The target is a MoaD family protein from archaea, a relative of the small, ubiquitin-like sulfur carriers. The binder is a nanobody, numbered sequentially along its chain rather than by an antibody scheme.

Target sequence: MTSIVFRTFGNISAITKQNQMSMEFEGCTAEDFLNKLIEEFGEDMKKILFPGGSLSDLIFILINGRNIEGLEGLETKIKDGDTVSVLPMTAGG

Starting nanobody: DVQLQESGGGLVQAGGSLRLSCAASGSLDDIIAFGWWRQAPGKEREFVARILRDGVSRLADSVKGRFTISIDSAENTLALQMNRLKPEDTAVYYCFAFDEEEYWGQGTQVTVSS

The predicted pose of the binder on its target:
């Protein structure tokens, strides 16, 4: 079990009804965490994160402020106590 | 605070090329990504391209192979090289920057005539 602080923004916060929450998930990667988000919040979360089956171009995932695209992508390791932010680009809308 | 100014838009014939520039100023140290969106008349804004500080970029499928995004860190300028332009590329192109908030330029018109 990996224990983290999950920060939400934009339409993600509309689904979670919170802008920050503690979460635990099995595994250790960004992908494992995103799978947990889909398990917890269902199809609405899945459509935002994986609209075509791969991670949306409109979503940034930061681990302690670092974008996973500059790390190991979905295989990036998450440690206990990390802050994970999921940031949607909404195009002003 | 972040300020963005686009330039390089204009009228071009189909098959031609344009290079858009975006000058960035202000508090840039925390910016996660720079990029371009576009909006054609009667349509919603559409993602075009984005680039991270380390040069990792992503382009929309509709422009892959034709457009290139780059950043000149020394000049704090973002560029979009647009080749093999089509009439459907006609839109207002917006520079954007992102640091958990979205910052937008005023837009520059690109018109591709057939």

The site on the target centers on hydrophobic strand residues, Phe60, Leu62 and Leu87, and extends along the C-terminal tail through Met89, Thr90 and Ala91. Charged Arg7, Asp57 and Glu69 lie around it.

All structures and outcomes here are computed, with each predicted complex judged at its interface, and none is measured. Mutations always refer to the binder. Each design is made from and compared with the reference, the best design so far, which is initially the starting nanobody.

## Design 1: R50Q/L52Q/E102L

In CDR2, Arg50 rests on target Phe60 and forms a salt bridge with Glu69, while Leu52 contacts Asn67 and Glu69. In CDR3, Glu102 hydrogen-bonds to the target's tail. Predicted affinity shows a steep decline from the reference. No reliable pose emerges, so the loss of polar anchors is only a possible explanation, and the mutations are dropped.

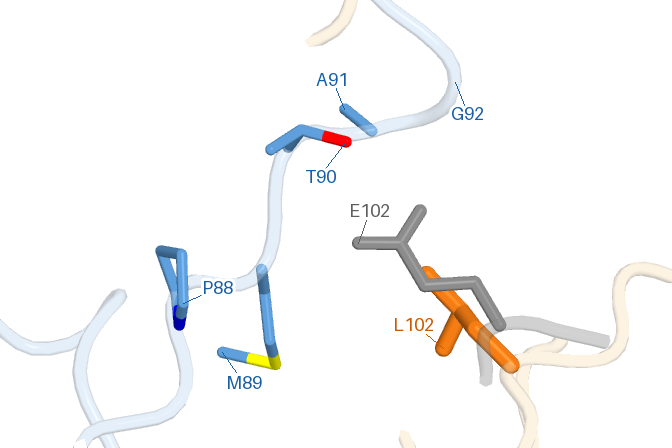
E102L, laid onto the earlier pose beside target Pro88 to Gly92, with the old side chain gray, the new one orange and the target blue. These views use one predicted model apiece and draw its polar contacts as dashes; the description keeps to bonds found in a majority of the models.

## Design 2: D54Q/F98W/E100R

Asp54 in CDR2 grazes target Gly70. In CDR3, Phe98 lies against target Phe60, Leu87 and Met89, and Glu100 pairs with Arg7. Put simply, these mutations are predicted to make the binder stick less tightly, and they are not kept. The pose is uncertain, though an arginine facing target Arg7 could be repelled, and tryptophan may be too bulky.

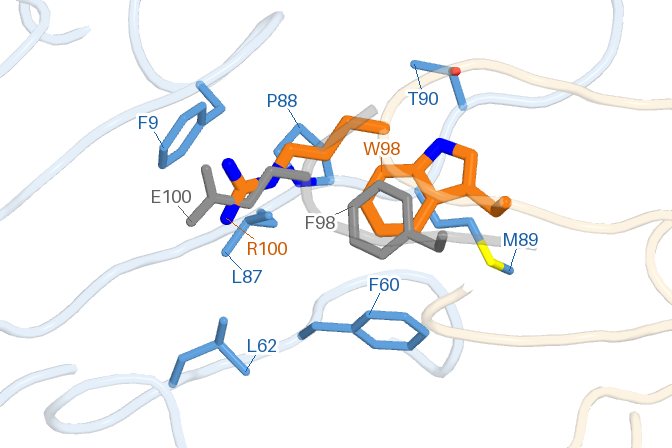
F98W/E100R with target residues including Phe9, Phe60, Leu87 and Met89.

## Design 3: R50K

This mutation shortens the positive side chain that meets target Phe60 and Glu69. After R50K, the binder is predicted to bind tighter, and this design becomes the reference.

Lys50 keeps both interactions. Framework residues Trp37 and Trp104 gain contact with target Asp57 and Met89, respectively, although Glu100 loses its salt bridge and Arg58 its packing on target Asp57. Lysine's smaller charged group may let the surfaces settle together better.

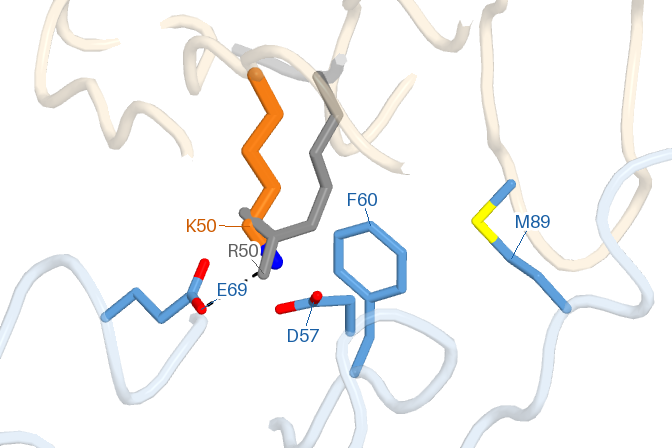
R50K with target Asp57, Phe60, Glu69 and Met89.

## Design 4: L52F/R58L/F98I

Leu52 contacts target Asn67 and Glu69, Arg58 in CDR2 forms salt bridges with Asp57 and Glu69, and Phe98 covers the hydrophobic center. Upon these mutations, the complex is predicted to form far less readily, so the reference stands. The binder cannot be placed with confidence. Removing a charge that complements the acidic rim and a central aromatic ring could both contribute.

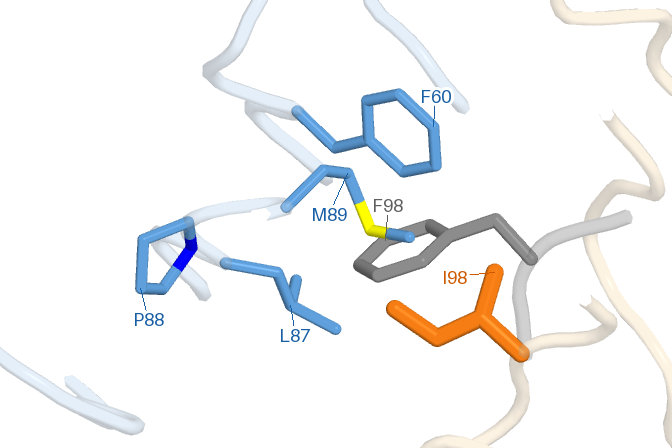
F98I with target Phe60, Leu87, Pro88 and Met89.

## Design 5: V56F/F98I/E100N

Val56 in CDR2 touches target Gly70, Phe98 spans Phe60, Leu87 and Met89, and Glu100 lies against Phe9 and Leu87. The affinity prediction falls far below the reference, which is retained.

Phe56 meets target Glu69, but Ile98 no longer reaches Met89, and Asn100 only brushes Arg7 and Phe9. The shorter CDR3 side chains probably cover the hydrophobic surface less well, though no mutation is tested alone.

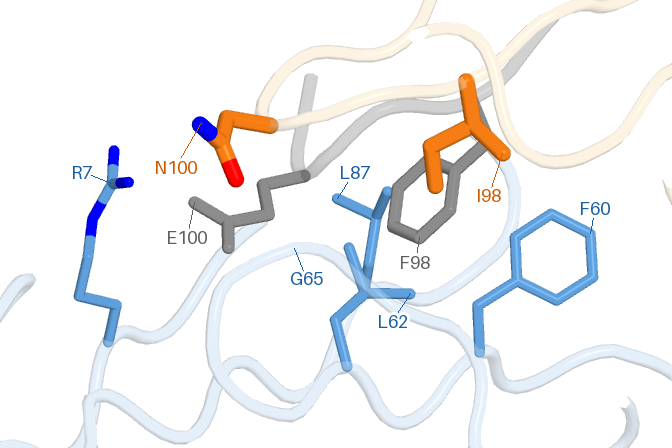
F98I/E100N, with the old binder laid onto the new pose, near target Arg7, Phe60, Leu62 and Leu87.

## Design 6: R53P/D54S/E102M

Arg53 and Asp54 in CDR2 make no lasting target contact. Glu102 lies against target Met89 and Thr90 and hydrogen-bonds along the tail. In short, the model has this binder sticking more tightly, and all three mutations are carried forward.

Met102 gives up the hydrogen bonds but stays on target Met89. In the framework, Trp37 gains target Thr90 and Phe47 gains Leu58 and Met89, while the framework contacts added in design 3 disappear. Hydrophobic packing may suit the tail better than a charge does. Pro53 and Ser54 stay clear of the target but could help by shaping their loop.

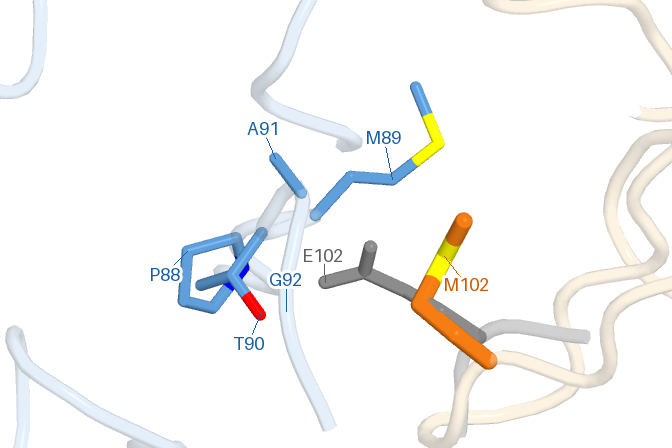
E102M beside the target's tail, Pro88 to Gly92.

## Design 7: F96A

Phe96, at the base of CDR3, presses against target Met89. After F96A, the binder is expected to bind more loosely, so phenylalanine stays.

Ala96 does not reach the target, Phe47 loses target Met89, and Trp37 loses Thr90. New contacts from Leu52 and Phe98 do not compensate. The ring probably forms one wall of a hydrophobic cradle for the target's methionine.

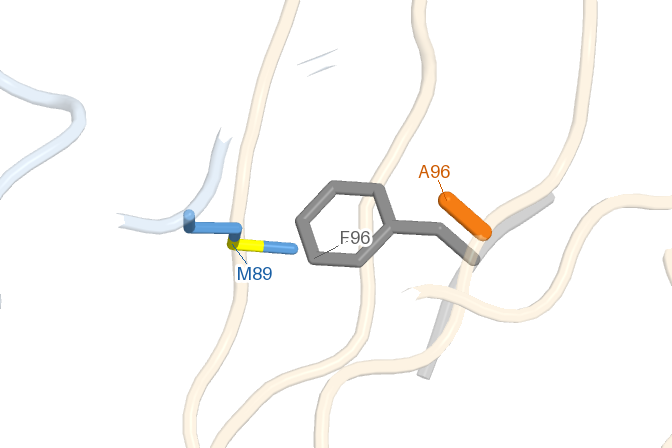
F96A beside target Met89.

## Design 8: M102F

Met102 also touches target Met89. With phenylalanine in its place, the modelled complex forms much less readily, and methionine is kept.

Phe102 actually touches more of the target's tail, from Met89 to Ala91, while Trp37 loses Thr90. The rigid ring may displace the tail from the framework. More contact at one position need not make a better interface.

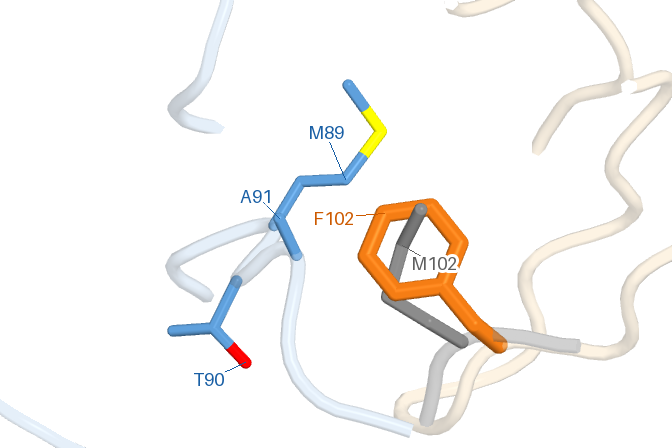
M102F with target Met89, Thr90 and Ala91.

## Design 9: D30N/V56I/F98Y

Asp30 in CDR1 has no steady partner, Val56 skims target Glu69, and Phe98 sits on Phe60, Leu87 and Met89. Predicted affinity improves on the reference, and this design replaces it.

Tyr98 preserves the ring's contacts and adds a hydrogen bond to the backbone of target Pro88. Asn30 remains out of contact and Ile56 peripheral. The hydroxyl is the most plausible source of the gain, although the three mutations are not separated.

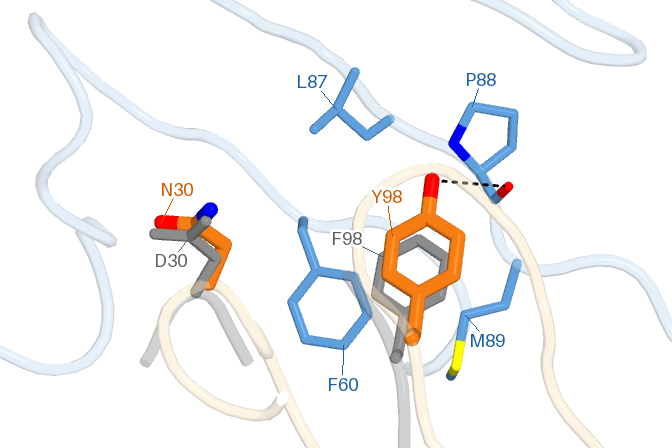
F98Y/D30N, with target Phe60, Leu87, Pro88 and Met89.

## Design 10: Y98K

Tyr98 combines packing on the target's hydrophobic center with its bond to Pro88. Simply put, Y98K is predicted to make the binder stick far less tightly, so tyrosine remains.

Lys98 touches the same residues and hydrogen-bonds to the backbone of target Pro88 and Met89, so the contacts alone do not explain the loss. Burying a charge here is probably costly, and a thin chain fills the space less well than a ring.

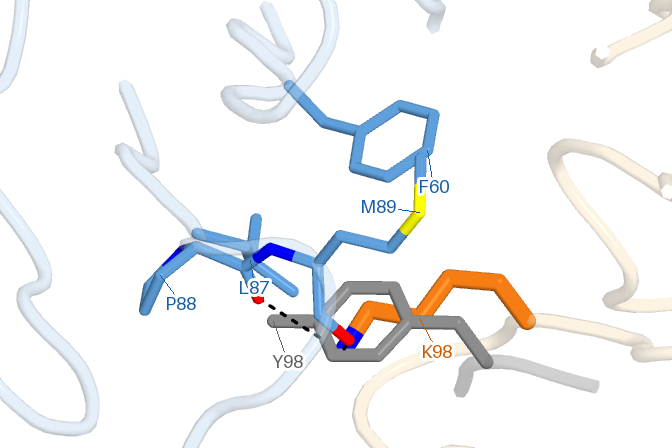
Y98K with target Phe60, Leu87, Pro88 and Met89.

## Design 11: I56V/R58E/L59I

These CDR2 residues touch the target only lightly, Ile56 at Glu69 and Gly70, and Arg58 and Leu59 at Asp57. After the mutations, the binder is predicted to bind far more loosely, and the reference is unchanged. There is no trustworthy pose, but Glu58 would put a negative charge near the target's acidic rim, where repulsion could act without close contact.

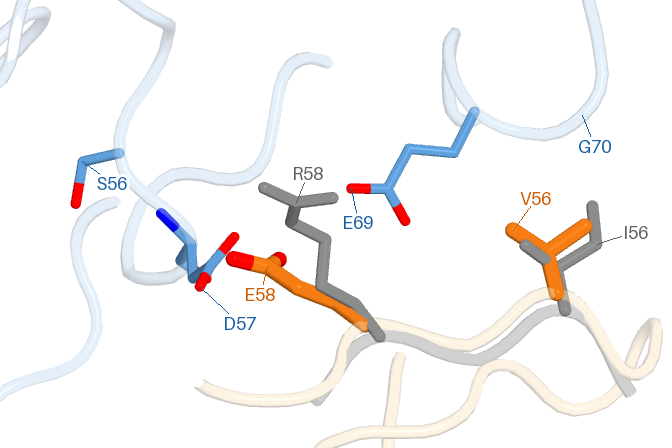
R58E/I56V, laid onto the earlier pose, near target Ser56, Asp57, Glu69 and Gly70.

## Design 12: L52I/I56V/M102R

Leu52 contacts target Asn67, Ile56 skims Glu69 and Gly70, and Met102 rests on Met89. Upon these mutations, the computed complex forms far less readily, and none is adopted.

Ile52 and Val56 both meet target Glu69. Arg102 hydrogen-bonds to target Thr90 and Gly92 but leaves Met89. As design 6 suggests, polar bonds to the tail may be worth less than a good fit against its methionine.

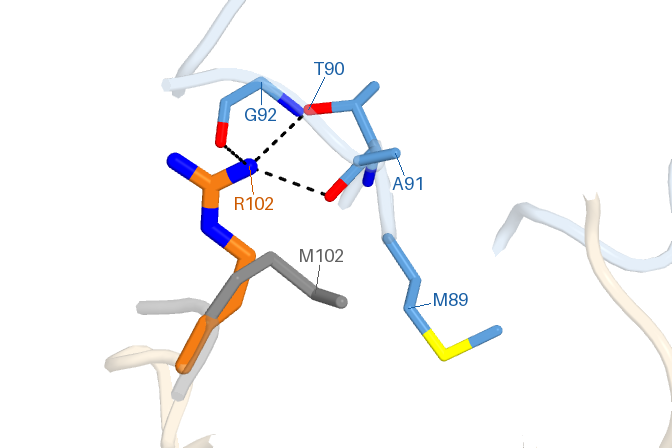
M102R beside target Met89 to Gly92.

## Design 13: I32V/R58Y/E100T

Ile32 in CDR1 contacts target Phe60 and Leu62, and Arg58 grazes Asp57. Glu100 lies on target Phe9 and Leu87 and, in this reference, again pairs with Arg7. Computed affinity drops sharply, so the reference holds.

Val32 loses target Leu62, Thr100 loses the salt bridge, and Tyr58 settles against Glu69. Phe47 and Leu52 also shed contacts. Thinner packing and poorer charge matching may share the blame.

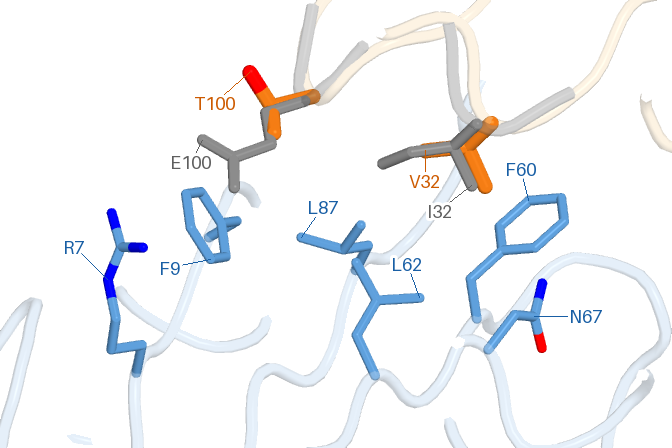
I32V/E100T with target residues including Arg7, Phe9, Phe60 and Leu62.

## Design 14: K50R/Y98F/M102S

Lys50 contacts target Phe60, pairs with Glu69 and now hydrogen-bonds to the Asp57 backbone. Tyr98 bonds to target Pro88, and Met102 touches Met89. Put plainly, the mutant is expected to stick less tightly and is set aside.

Arg50 retains lysine's interactions and adds target Met89. However, Phe98 lacks the Pro88 bond, Ser102 trades Met89 for a backbone bond to Thr90, and Ile32 loses Leu62. Any of these losses could matter.

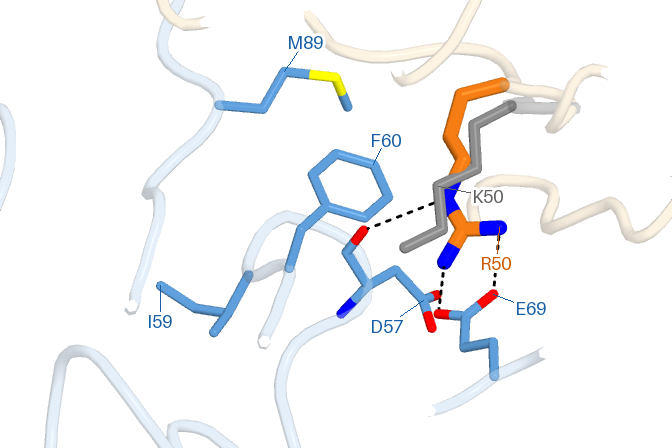
K50R with target Asp57, Ile59, Phe60, Glu69 and Met89.

## Design 15: K50R/Y98F/M102L

The same reversions affect Lys50, the partner of target Glu69, and Tyr98, the partner of Pro88. Leucine replaces the methionine lying on target Met89. After these mutations, predicted binding is looser, and the reference stays.

Leu102 contacts target Met89 and Thr90, but the Pro88 bond is absent, and Ile32, Trp37 and Leu52 lose contacts. A hydrophobic residue at 102 appears insufficient to offset the reversions.

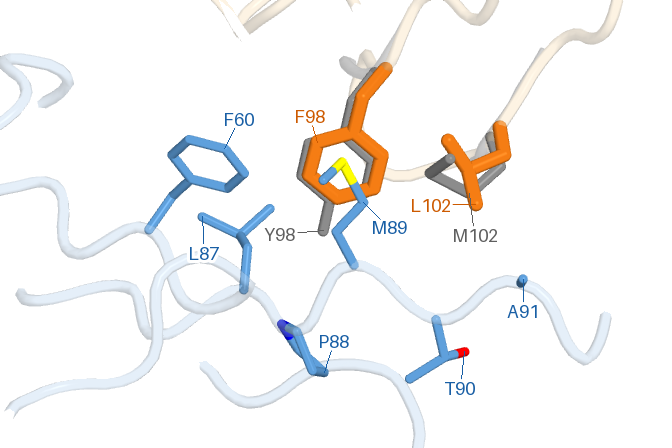
Y98F/M102L with target Phe60 and Leu87 to Ala91.

## Design 16: K50R/Y98F/M102Q

Here glutamine replaces Met102 beside target Met89, again with reversions at the residues bonded to target Glu69 and Pro88. The complex is predicted to form less readily, and the mutations are discarded.

Gln102 bonds to target Thr90 instead of covering Met89, and the backbone bonds from positions 50 and 98 are gone. Similar declines with serine, leucine and glutamine suggest a cost from the shared K50R/Y98F pair, without ruling out a role for Met102.

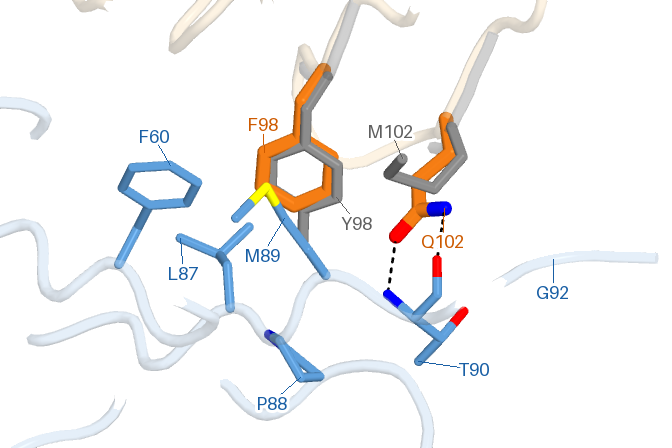
Y98F/M102Q with target Phe60, Leu87 to Thr90, and Gly92.

## Design 17: I32L/I56M/R58M

Ile32 lies on target Phe60 and Leu62, while Ile56 and Arg58 lightly touch the acidic rim. Modelled affinity declines steeply from the reference, which is kept.

Leu32 keeps both partners, Met56 meets target Glu69, and Met58 meets Asp57. These contacts offer no clear explanation. Losing Arg58's charge is one candidate, since every design that replaces it fares far worse, though always alongside other mutations.

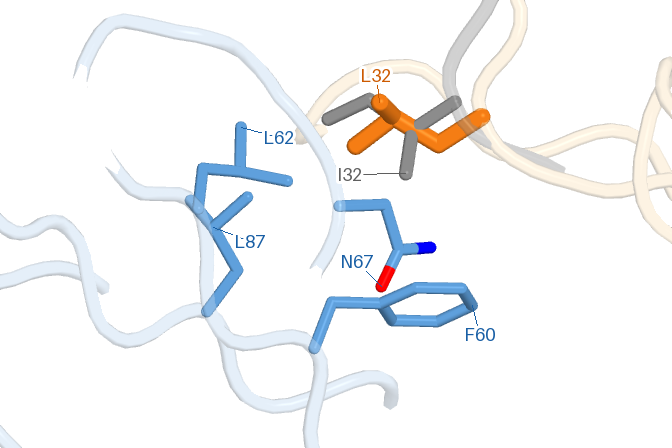
I32L with target Phe60, Leu62, Asn67 and Leu87.

## What the predictions favor

The best design overall is design 9, which carries D30N/R50K/R53P/D54S/V56I/F98Y/E102M. Its predicted binding is far better than that of the starting nanobody, though the modelled interface is only moderately confident.

Final nanobody: DVQLQESGGGLVQAGGSLRLSCAASGSLDNIIAFGWWRQAPGKEREFVAKILPSGISRLADSVKGRFTISIDSAENTLALQMNRLKPEDTAVYYCFAYDEEMYWGQGTQVTVSS

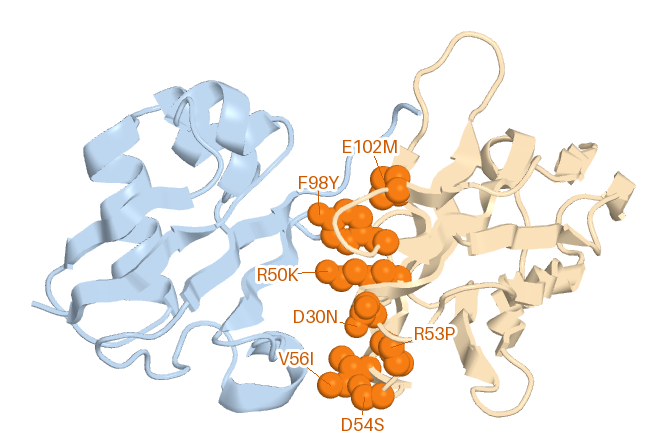
The whole final complex, with the target pale blue, the binder pale orange and side chains that differ from the start as orange spheres.

The predictions favor covering the target's hydrophobic center with binder Ile32, Ala33 and an aromatic ring at 98, preferably a tyrosine that can also bond to the target's Pro88 backbone. Target Met89 is best enclosed by binder Phe47, Phe96, Tyr98 and a flexible Met102, with Trp37 and Trp104 supporting the rest of the tail.

Around the rim, they favor complementary charges: binder Lys50 against target Glu69 and, less certainly, Glu100 against target Arg7 and Arg58 near target Asp57.

The clearest things to avoid, each tested alone, are alanine at binder position 96, lysine at 98 and phenylalanine at 102. The combined mutations also caution against shortening the side chains over the hydrophobic center and against removing or reversing the binder's charges at the rim.